# Nanobody design against a Marinobacter DUF2218 protein

The target was a DUF2218 domain-containing protein from an unclassified Marinobacter.

Target sequence: MKKESPPVKTLQTIVAIEQPSLLLNRLCKHFRHKVPAEWDEHQGRVEFKPGLCLLTAEGNRLHILLEAETDSALESLKMILDIHIQRMARKEELELTWESAPT

Starting nanobody (numbered sequentially along the chain): DVQLVESGGGLVQAGGSLGLSCAASGTSISSGRVGWYRQAPGKQREMVATSFSNFKPNYADSAKGRFTISRDNAKNTVYLQMNSLKPEDTAVYYCNYLNFNPGQLAQEYWGQGTQVTVSS

Folding the sequences together gives this model.
Amino acid sequence: MKKESPPVKTLQTIVAIEQPSLLLNRLCKHFRHKVPAEWDEHQGRVEFKPGLCLLTAEGNRLHILLEAETDSALESLKMILDIHIQRMARKEELELTWESAPT
Amino acid sequence: DVQLVESGGGLVQAGGSLGLSCAASGTSISSGRVGWYRQAPGKQREMVATSFSNFKPNYADSAKGRFTISRDNAKNTVYLQMNSLKPEDTAVYYCNYLNFNPGQLAQEYWGQGTQVTVSS
């Protein structure tokens, strides 16, 4: 029997950056002004209206996972993250590739 | 290989309580996002509760104030305590784990489900 997936959809990316915890802090601190957010040096959770953003920093990588009920909501979250990551990572040209979680 | 096995389902009267467990093997759940979903006959599967790190859990509106998600990392097990049960809570309950280890793309895992039936 084929397993039915829930309507929750995901997109994820891994950002290669020298100081991933610094980027984590900048992102979460910025969004905390607008939406609920909790974070520490290694992990973060931001509760946007269209969906949820989970972050994990280790080594030279920041892993970002987006969750939402619709593709439209995921695209909105992706756009928000793309813009703010580019701005807050500063002078690095980051190439972000977003992928769905495999099942 | 990763396995999630739910247990604790059964028949309970409205107003009653039931505790579900989900034992994970083949991976540690400590670094990932865990969750409980449910599917009633003829309906889409829906989120009930999720937990990530030490942060505040997320709950569906229908679960807030009645259900509590928790985990025991030493036992590699996720729990759902359900109180004040209603007939509307009747469903197959599924454990879900999103592997969220640093430097790896997340992978999603599901258990086989456990039936919860709430009689009026």
């Amino acid at each position: 029997m084929k397993k039915e997936s829930p309507p929750v959809k995901t997109l994820q990316t891994i950002v290669a950056i020298e100081q991933p915890s610094l980027l984590l802090n900048r992102l979460c601190k910025h969004f905390r002004h607008k939406v609920p957010a909790e974070w520490d040096e290694h992990q973060g959770r931001v509760e946007f209206k269209p969906g949820l953003c989970l972050l994990t920093a280790e080594g030279n990588r920041l892993h970002i996972l987006l969750e939402a009920e619709t593709d439209s909501a995921l695209e909105s979250l992706k756009m928000i993250l793309d813009i703010h990551i580019q701005r807050m990572a500063r002078k690095e040209e980051l190439e972000l590739t977003w992928e769905s979680a495999p099942t | 290989d990763v396995q999630l096995v739910e247990s604790g389902g059964g028949l309970v009267q409205a107003g009653g309580s039931l505790g579900l467990s989900c034992a994970a093997s083949g991976t540690s759940i400590s670094s990932g996002r865990v969750g409980w979903y449910r599917q009633a006959p003829g309906k889409q599967r829906e989120m009930v509760a999720t937990s990530f790190s030490n942060f505040k859990p997320n709950y569906a509106d229908s679960a807030k104030g009645r259900f509590t998600i928790s985990r025991d990392n030493a036992k590699n097990t996720v729990y759902l305590q359900m109180n004040s049960l209603k007939p509307e809570d009747t469903a197959v309950y599924y454990c879900n784990y999103l592997n969220f280890n640093p430097g790896q793309l997340a992978q999603e895992y599901w258990g086989q489900g456990t039936q919860v039936t709430v009689s009026s």

All structures and effects on binding described here were computed, not measured.

## CDR1 and CDR3

Candidate 1 made two edits to the starting binder, R33W and F100L, and predicted binding suffered badly. In the parent, R33 in CDR1 lay against target L54 and formed a salt bridge with target E67, while F100 in CDR3 covered target L54, T56, H63 and L65. The candidate could not be placed reliably on the target. Tryptophan cannot form that salt bridge and leucine offers less surface than phenylalanine, so either edit might have contributed.

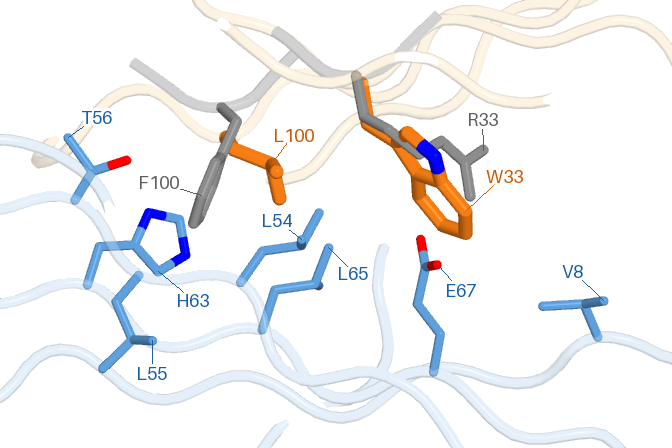
R33W and F100L laid onto the parent's pose near target L54, L65 and E67, with old side chains in gray, new ones in orange and target residues in blue. Each close-up shows one of several predicted models, with close polar atoms joined by dashes; the text follows the consensus of the predictions, so the two can differ.

Candidate 2, G103S in CDR3, improved predicted affinity and became the parent. Serine only grazed target I14 and R61, as glycine had. The gains came elsewhere: binder N101 made a backbone hydrogen bond to target H63, binder P102 reached target A57, and framework Y37 met target P7. Replacing a flexible glycine may have settled the loop into a better-fitting shape.

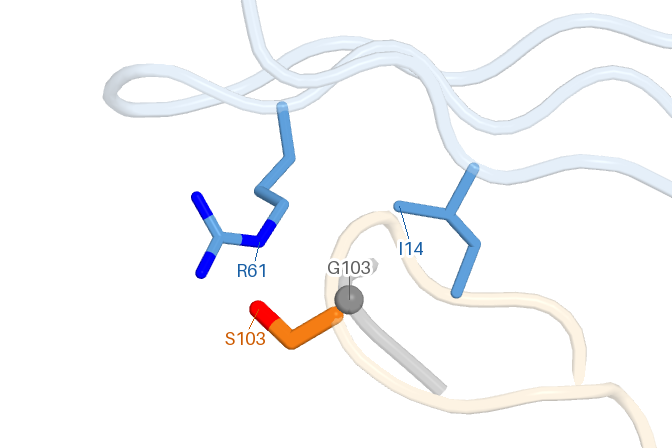
G103S beside target I14 and R61.

## CDR2 position 52 and the CDR3 loop

With F52H and Q104H, candidate 3's modelled association with the target deteriorated sharply. Binder F52, in CDR2, had rested on target Q43 and L54, and the smaller, more polar histidine kept only L54. In CDR3, Q104 had made a backbone hydrogen bond to target H63, whereas H104 merely brushed I14 and H63. Both loops lost contact, so the cost could not be assigned to one edit.

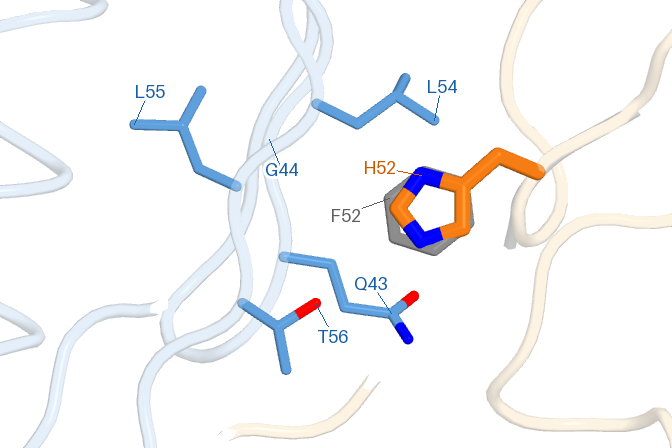
The F52H edit, with target Q43, L54 and T56.

After F52L and S103T, candidate 4 was predicted to bind more loosely. Leucine made only glancing contact with target Q43, R45 and L54, and binder L98 lost its contact with target L65. Threonine at 103 stayed as marginal to target I14 and R61 as serine had been. Together with candidate 3, this suggested that position 52 benefits from a full phenyl ring, although neither candidate changed it alone.

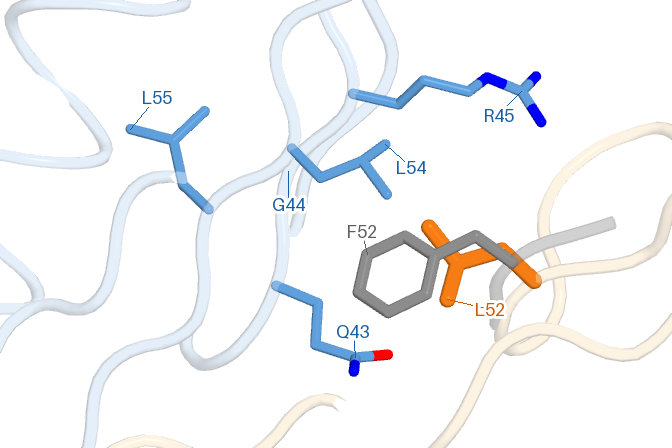
The F52L edit, with target Q43, R45 and L54.

In candidate 5, P102I lowered predicted binding. The binder's proline had sat against target T56, A57 and E58, but isoleucine hardly reached E58 and H63. Binder S103 moved against target R61, while the N101 hydrogen bond to target H63 and the Y37 contact with target P7 disappeared. A bulky, branched side chain probably fitted poorly in this part of CDR3.

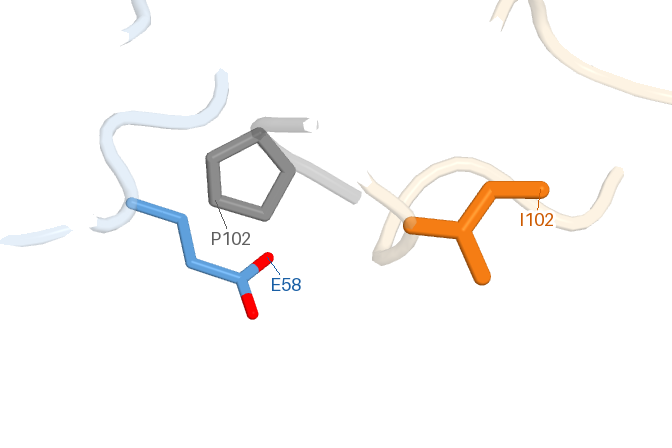
P102I near target E58, with the parent binder laid onto the new pose.

## CDR2 over target E38 to R45

Candidate 6 paired F55N with N58S, both in CDR2, and predicted affinity fell steeply. Binder F55 had spread across target E38, W39, Q43, G44 and R45, whereas N58 had been only at the fringe of target R45 and E47. No dependable binding arrangement emerged. Putting a small polar amide in place of the broad hydrophobic ring seemed the likelier cause, though the edits were not separated.

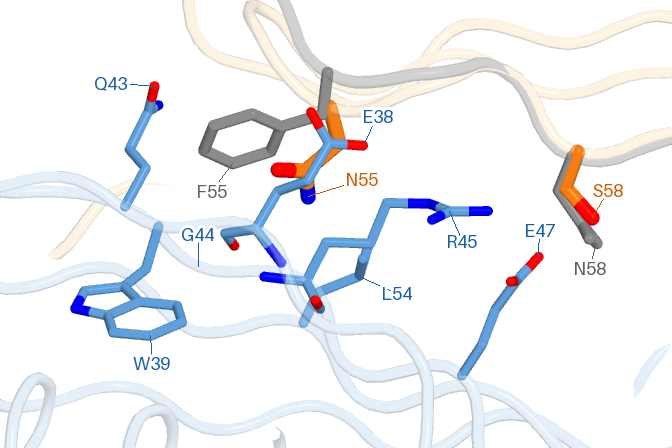
F55N and N58S laid onto the parent's pose, near target E38, W39, R45 and E47.

With F55L and P102A, candidate 7's modelled association improved, and it became the parent. Binder L55 still lay on target E38, W39 and G44, and alanine at 102 kept the contact with target E58. Each covered less of the target than the residue it replaced, but binder K56 now rested against target E38 and formed a salt bridge with it. Leucine may have preserved the hydrophobic contact while letting its neighbor settle closer. How much each edit contributed remained unknown.

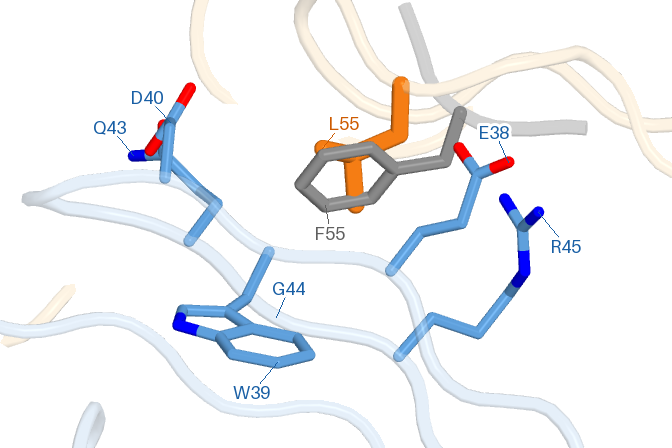
The F55L edit, with target E38, W39 and G44.

After L55G and N101S, candidate 8 was expected to bind far more loosely, and its position on the target was uncertain. Glycine removed the side chain that had covered target E38, W39 and G44, and probably made CDR2 more flexible. Binder N101 had bonded to target H63 through a backbone hydrogen bond, which serine could in principle retain. That made L55G the stronger suspect.

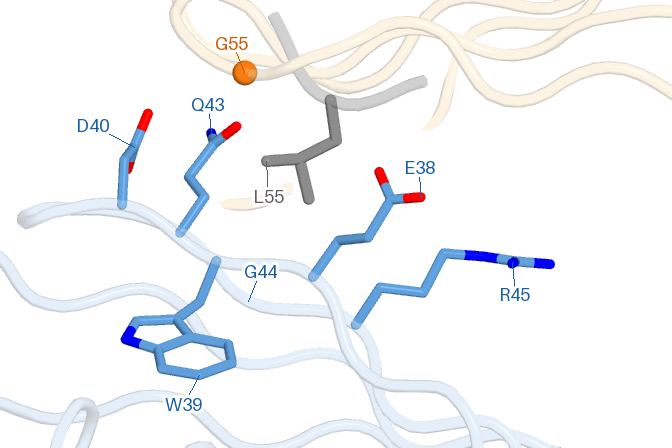
The L55G edit, with target E38, W39 and G44.

## CDR3 near target H63 and CDR2 near target Q43

Candidate 9 carried Q104E, and predicted binding was essentially unaffected, so the parent was kept. Glutamate made the same backbone hydrogen bond to target H63 as glutamine. The two side chains are nearly the same shape, and the added charge apparently mattered little here.

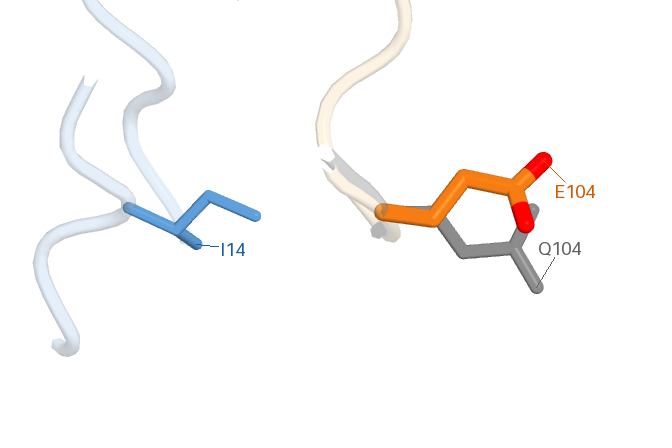
Q104E beside target I14.

Candidate 10, S53G in CDR2, left predicted affinity about where it was and was not carried forward. Binder S53 had lain against target Q43 and hydrogen-bonded to it, while glycine only skimmed it. The salt bridge between binder K56 and target E38 also went. However, binder S31 gained a backbone hydrogen bond to target Q43, which may have offset those losses.

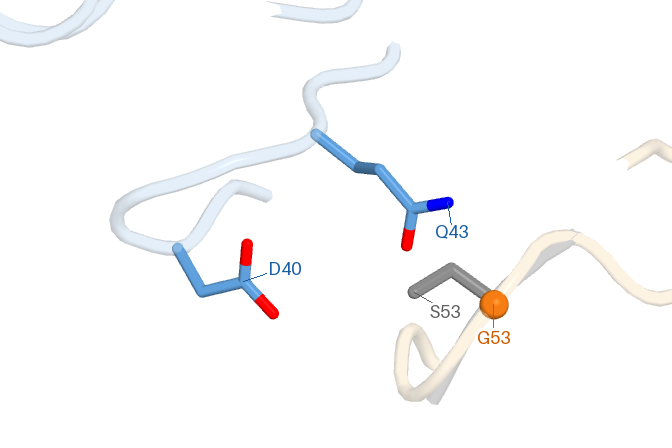
S53G near target D40 and Q43.

With L55K alone, candidate 11's modelled association deteriorated severely. The leucine's contact with target E38, W39 and G44 gave way to a complex with no trustworthy arrangement. Lysine might look like a partner for target E38 or D40, but it would also bring positive charge near target R45 and into a spot that leucine had filled. Taken with the asparagine and glycine variants, this pointed to a need for hydrophobic bulk at binder position 55.

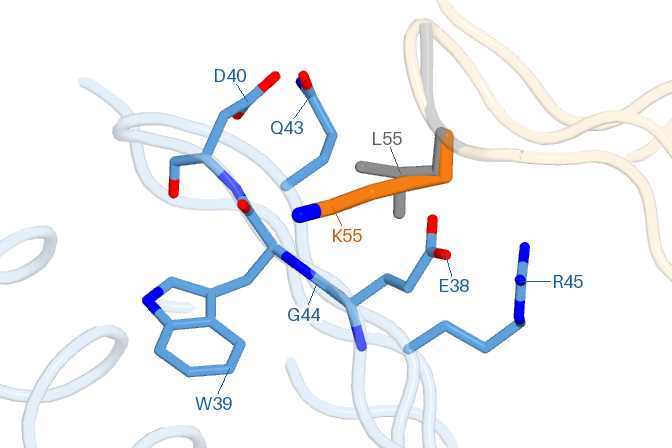
L55K laid onto the parent's pose, among target E38, W39, D40 and R45.

## CDR3 positions 100 to 103 and CDR2 positions 56 and 58

After F100A and A102Y, candidate 12 was predicted to bind much more loosely, and in a different pose. Binder F100 had covered target L54, L55, T56, H63 and L65, and A102 had touched target E58. Now A100 met target M79, while Y102 lay among target F31, K34, V35, F48, I80 and H84, with a backbone hydrogen bond to K49. Removing one ring and adding another at a spot that had suited compact residues probably undid the original fit. The new contacts did not make up for it.

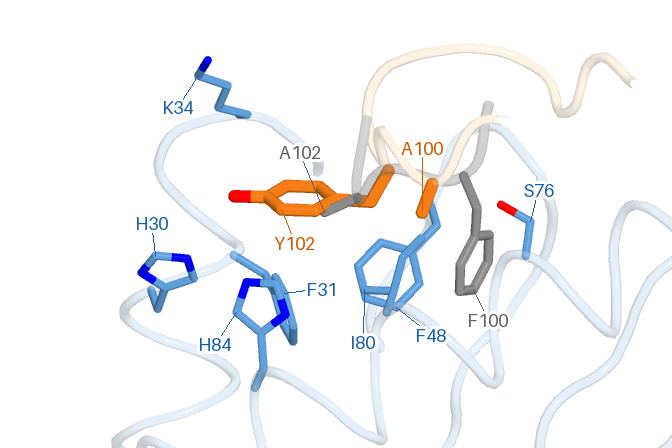
F100A and A102Y near target F31, K34, F48 and I80, with the parent binder laid onto the new pose.

Candidate 13 combined K56S with S103N; predicted binding improved, and it became the parent. Binder S56 gave up the lysine's salt bridge with target E38 but hydrogen-bonded to that residue through both side chain and backbone, and kept the backbone bond to target R45. In CDR3, N103 formed a hydrogen bond to target R61, which serine had only grazed. Short polar groups seemed well matched to these charged residues, and either edit or both could have supplied the gain.

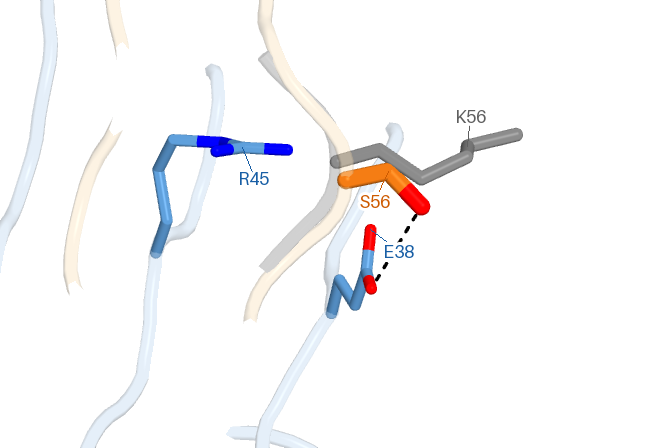
The K56S edit, with target E38 and R45.

Candidate 14, N58K with F100G, greatly weakened predicted affinity. Binder K58 formed a salt bridge with target E47, which asparagine had scarcely reached. G100, however, had no persistent contact with the target, and binder N101 and Q104 both lost their backbone hydrogen bonds to target H63. Smaller gains appeared, including binder L55 against target Q43 and binder A102 against target R61. The ring at 100 had probably both covered the target's leucines and held CDR3 in place, and the salt bridge did not compensate.

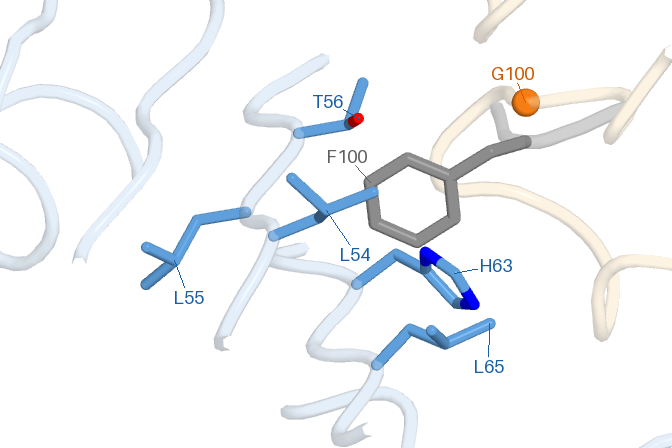
The F100G edit, with target L54, T56, H63 and L65.

With F100Y alone, candidate 15's modelled association deteriorated markedly. Tyrosine covered the same target residues as phenylalanine and added hydrogen bonds to the backbone of target L54, L55, T56 and H63. Binder A102 also reached target T56. The contacts did not explain the decline. One possibility is that burying a hydroxyl against strands whose backbone groups were already paired cost more than the new bonds returned.

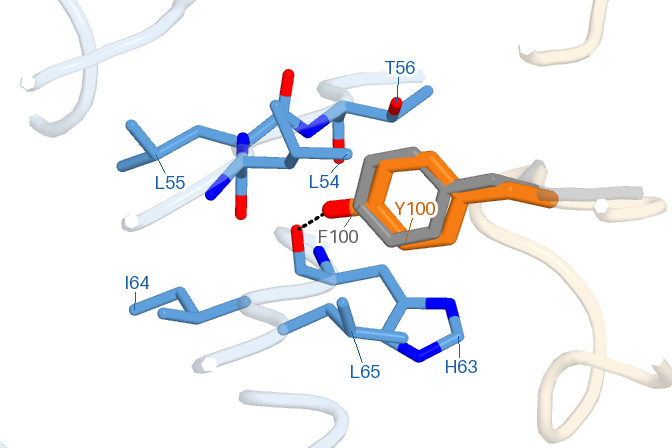
F100Y among target L54, L55, T56, H63 and L65.

After F100L and N101V, candidate 16 was expected to bind about as before, and the parent stayed. Binder L100 kept contact with target L54 and L65 only. V101 just brushed target T56 and H63, and both CDR3 backbone bonds to H63 vanished. In exchange, binder A102 met target T56 and A57, binder S31 made a backbone hydrogen bond to target Q43, and binder E108 no longer sat close to the like-charged target E67. Leucine was therefore tolerated at 100 in this setting, which cast more suspicion on R33W in candidate 1, although the backgrounds differed.

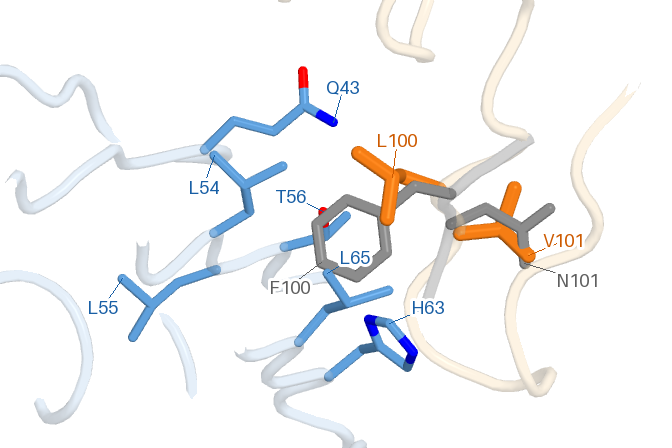
F100L and N101V near target L54, T56, H63 and L65.

## The whole interface

Candidate 13 was the best design overall, with a confidently modelled interface and far better predicted binding than the start. It carried F55L, K56S, P102A and G103N, the last by way of serine.

Final sequence: DVQLVESGGGLVQAGGSLGLSCAASGTSISSGRVGWYRQAPGKQREMVATSFSNLSPNYADSAKGRFTISRDNAKNTVYLQMNSLKPEDTAVYYCNYLNFNANQLAQEYWGQGTQVTVSS

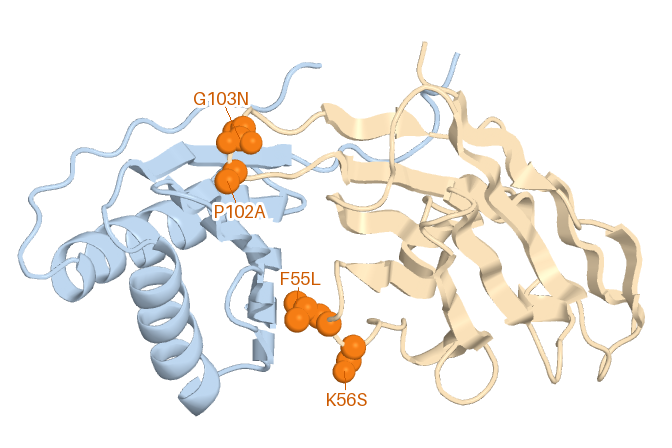
The final complex, with the target in pale blue, the binder in pale orange and side chains that differ from the start as orange spheres.

The predictions favored two hydrophobic anchors on the target's strands. Binder position 100, over target L54 and L65, suited phenylalanine, with leucine tolerated alongside N101V. Tyrosine did poorly there, as did candidates with alanine or glycine. Binder position 55, over target E38, W39 and G44, suited leucine or phenylalanine, and every candidate with a polar residue or glycine there fared much worse. Keeping binder F52 against target Q43 and L54, and R33 paired with target E67, was also favored, though on evidence from paired edits only.

Around these anchors, the models preferred short polar side chains: binder S56 toward target E38 and N103 toward target R61. Position 102 did best with compact alanine or proline, and bulky residues there appeared worth avoiding. Binder positions 53 and 104 accepted glycine and glutamate respectively. Extra hydrogen bonds or salt bridges did not rescue predicted binding when they came with a stripped or more polar anchor.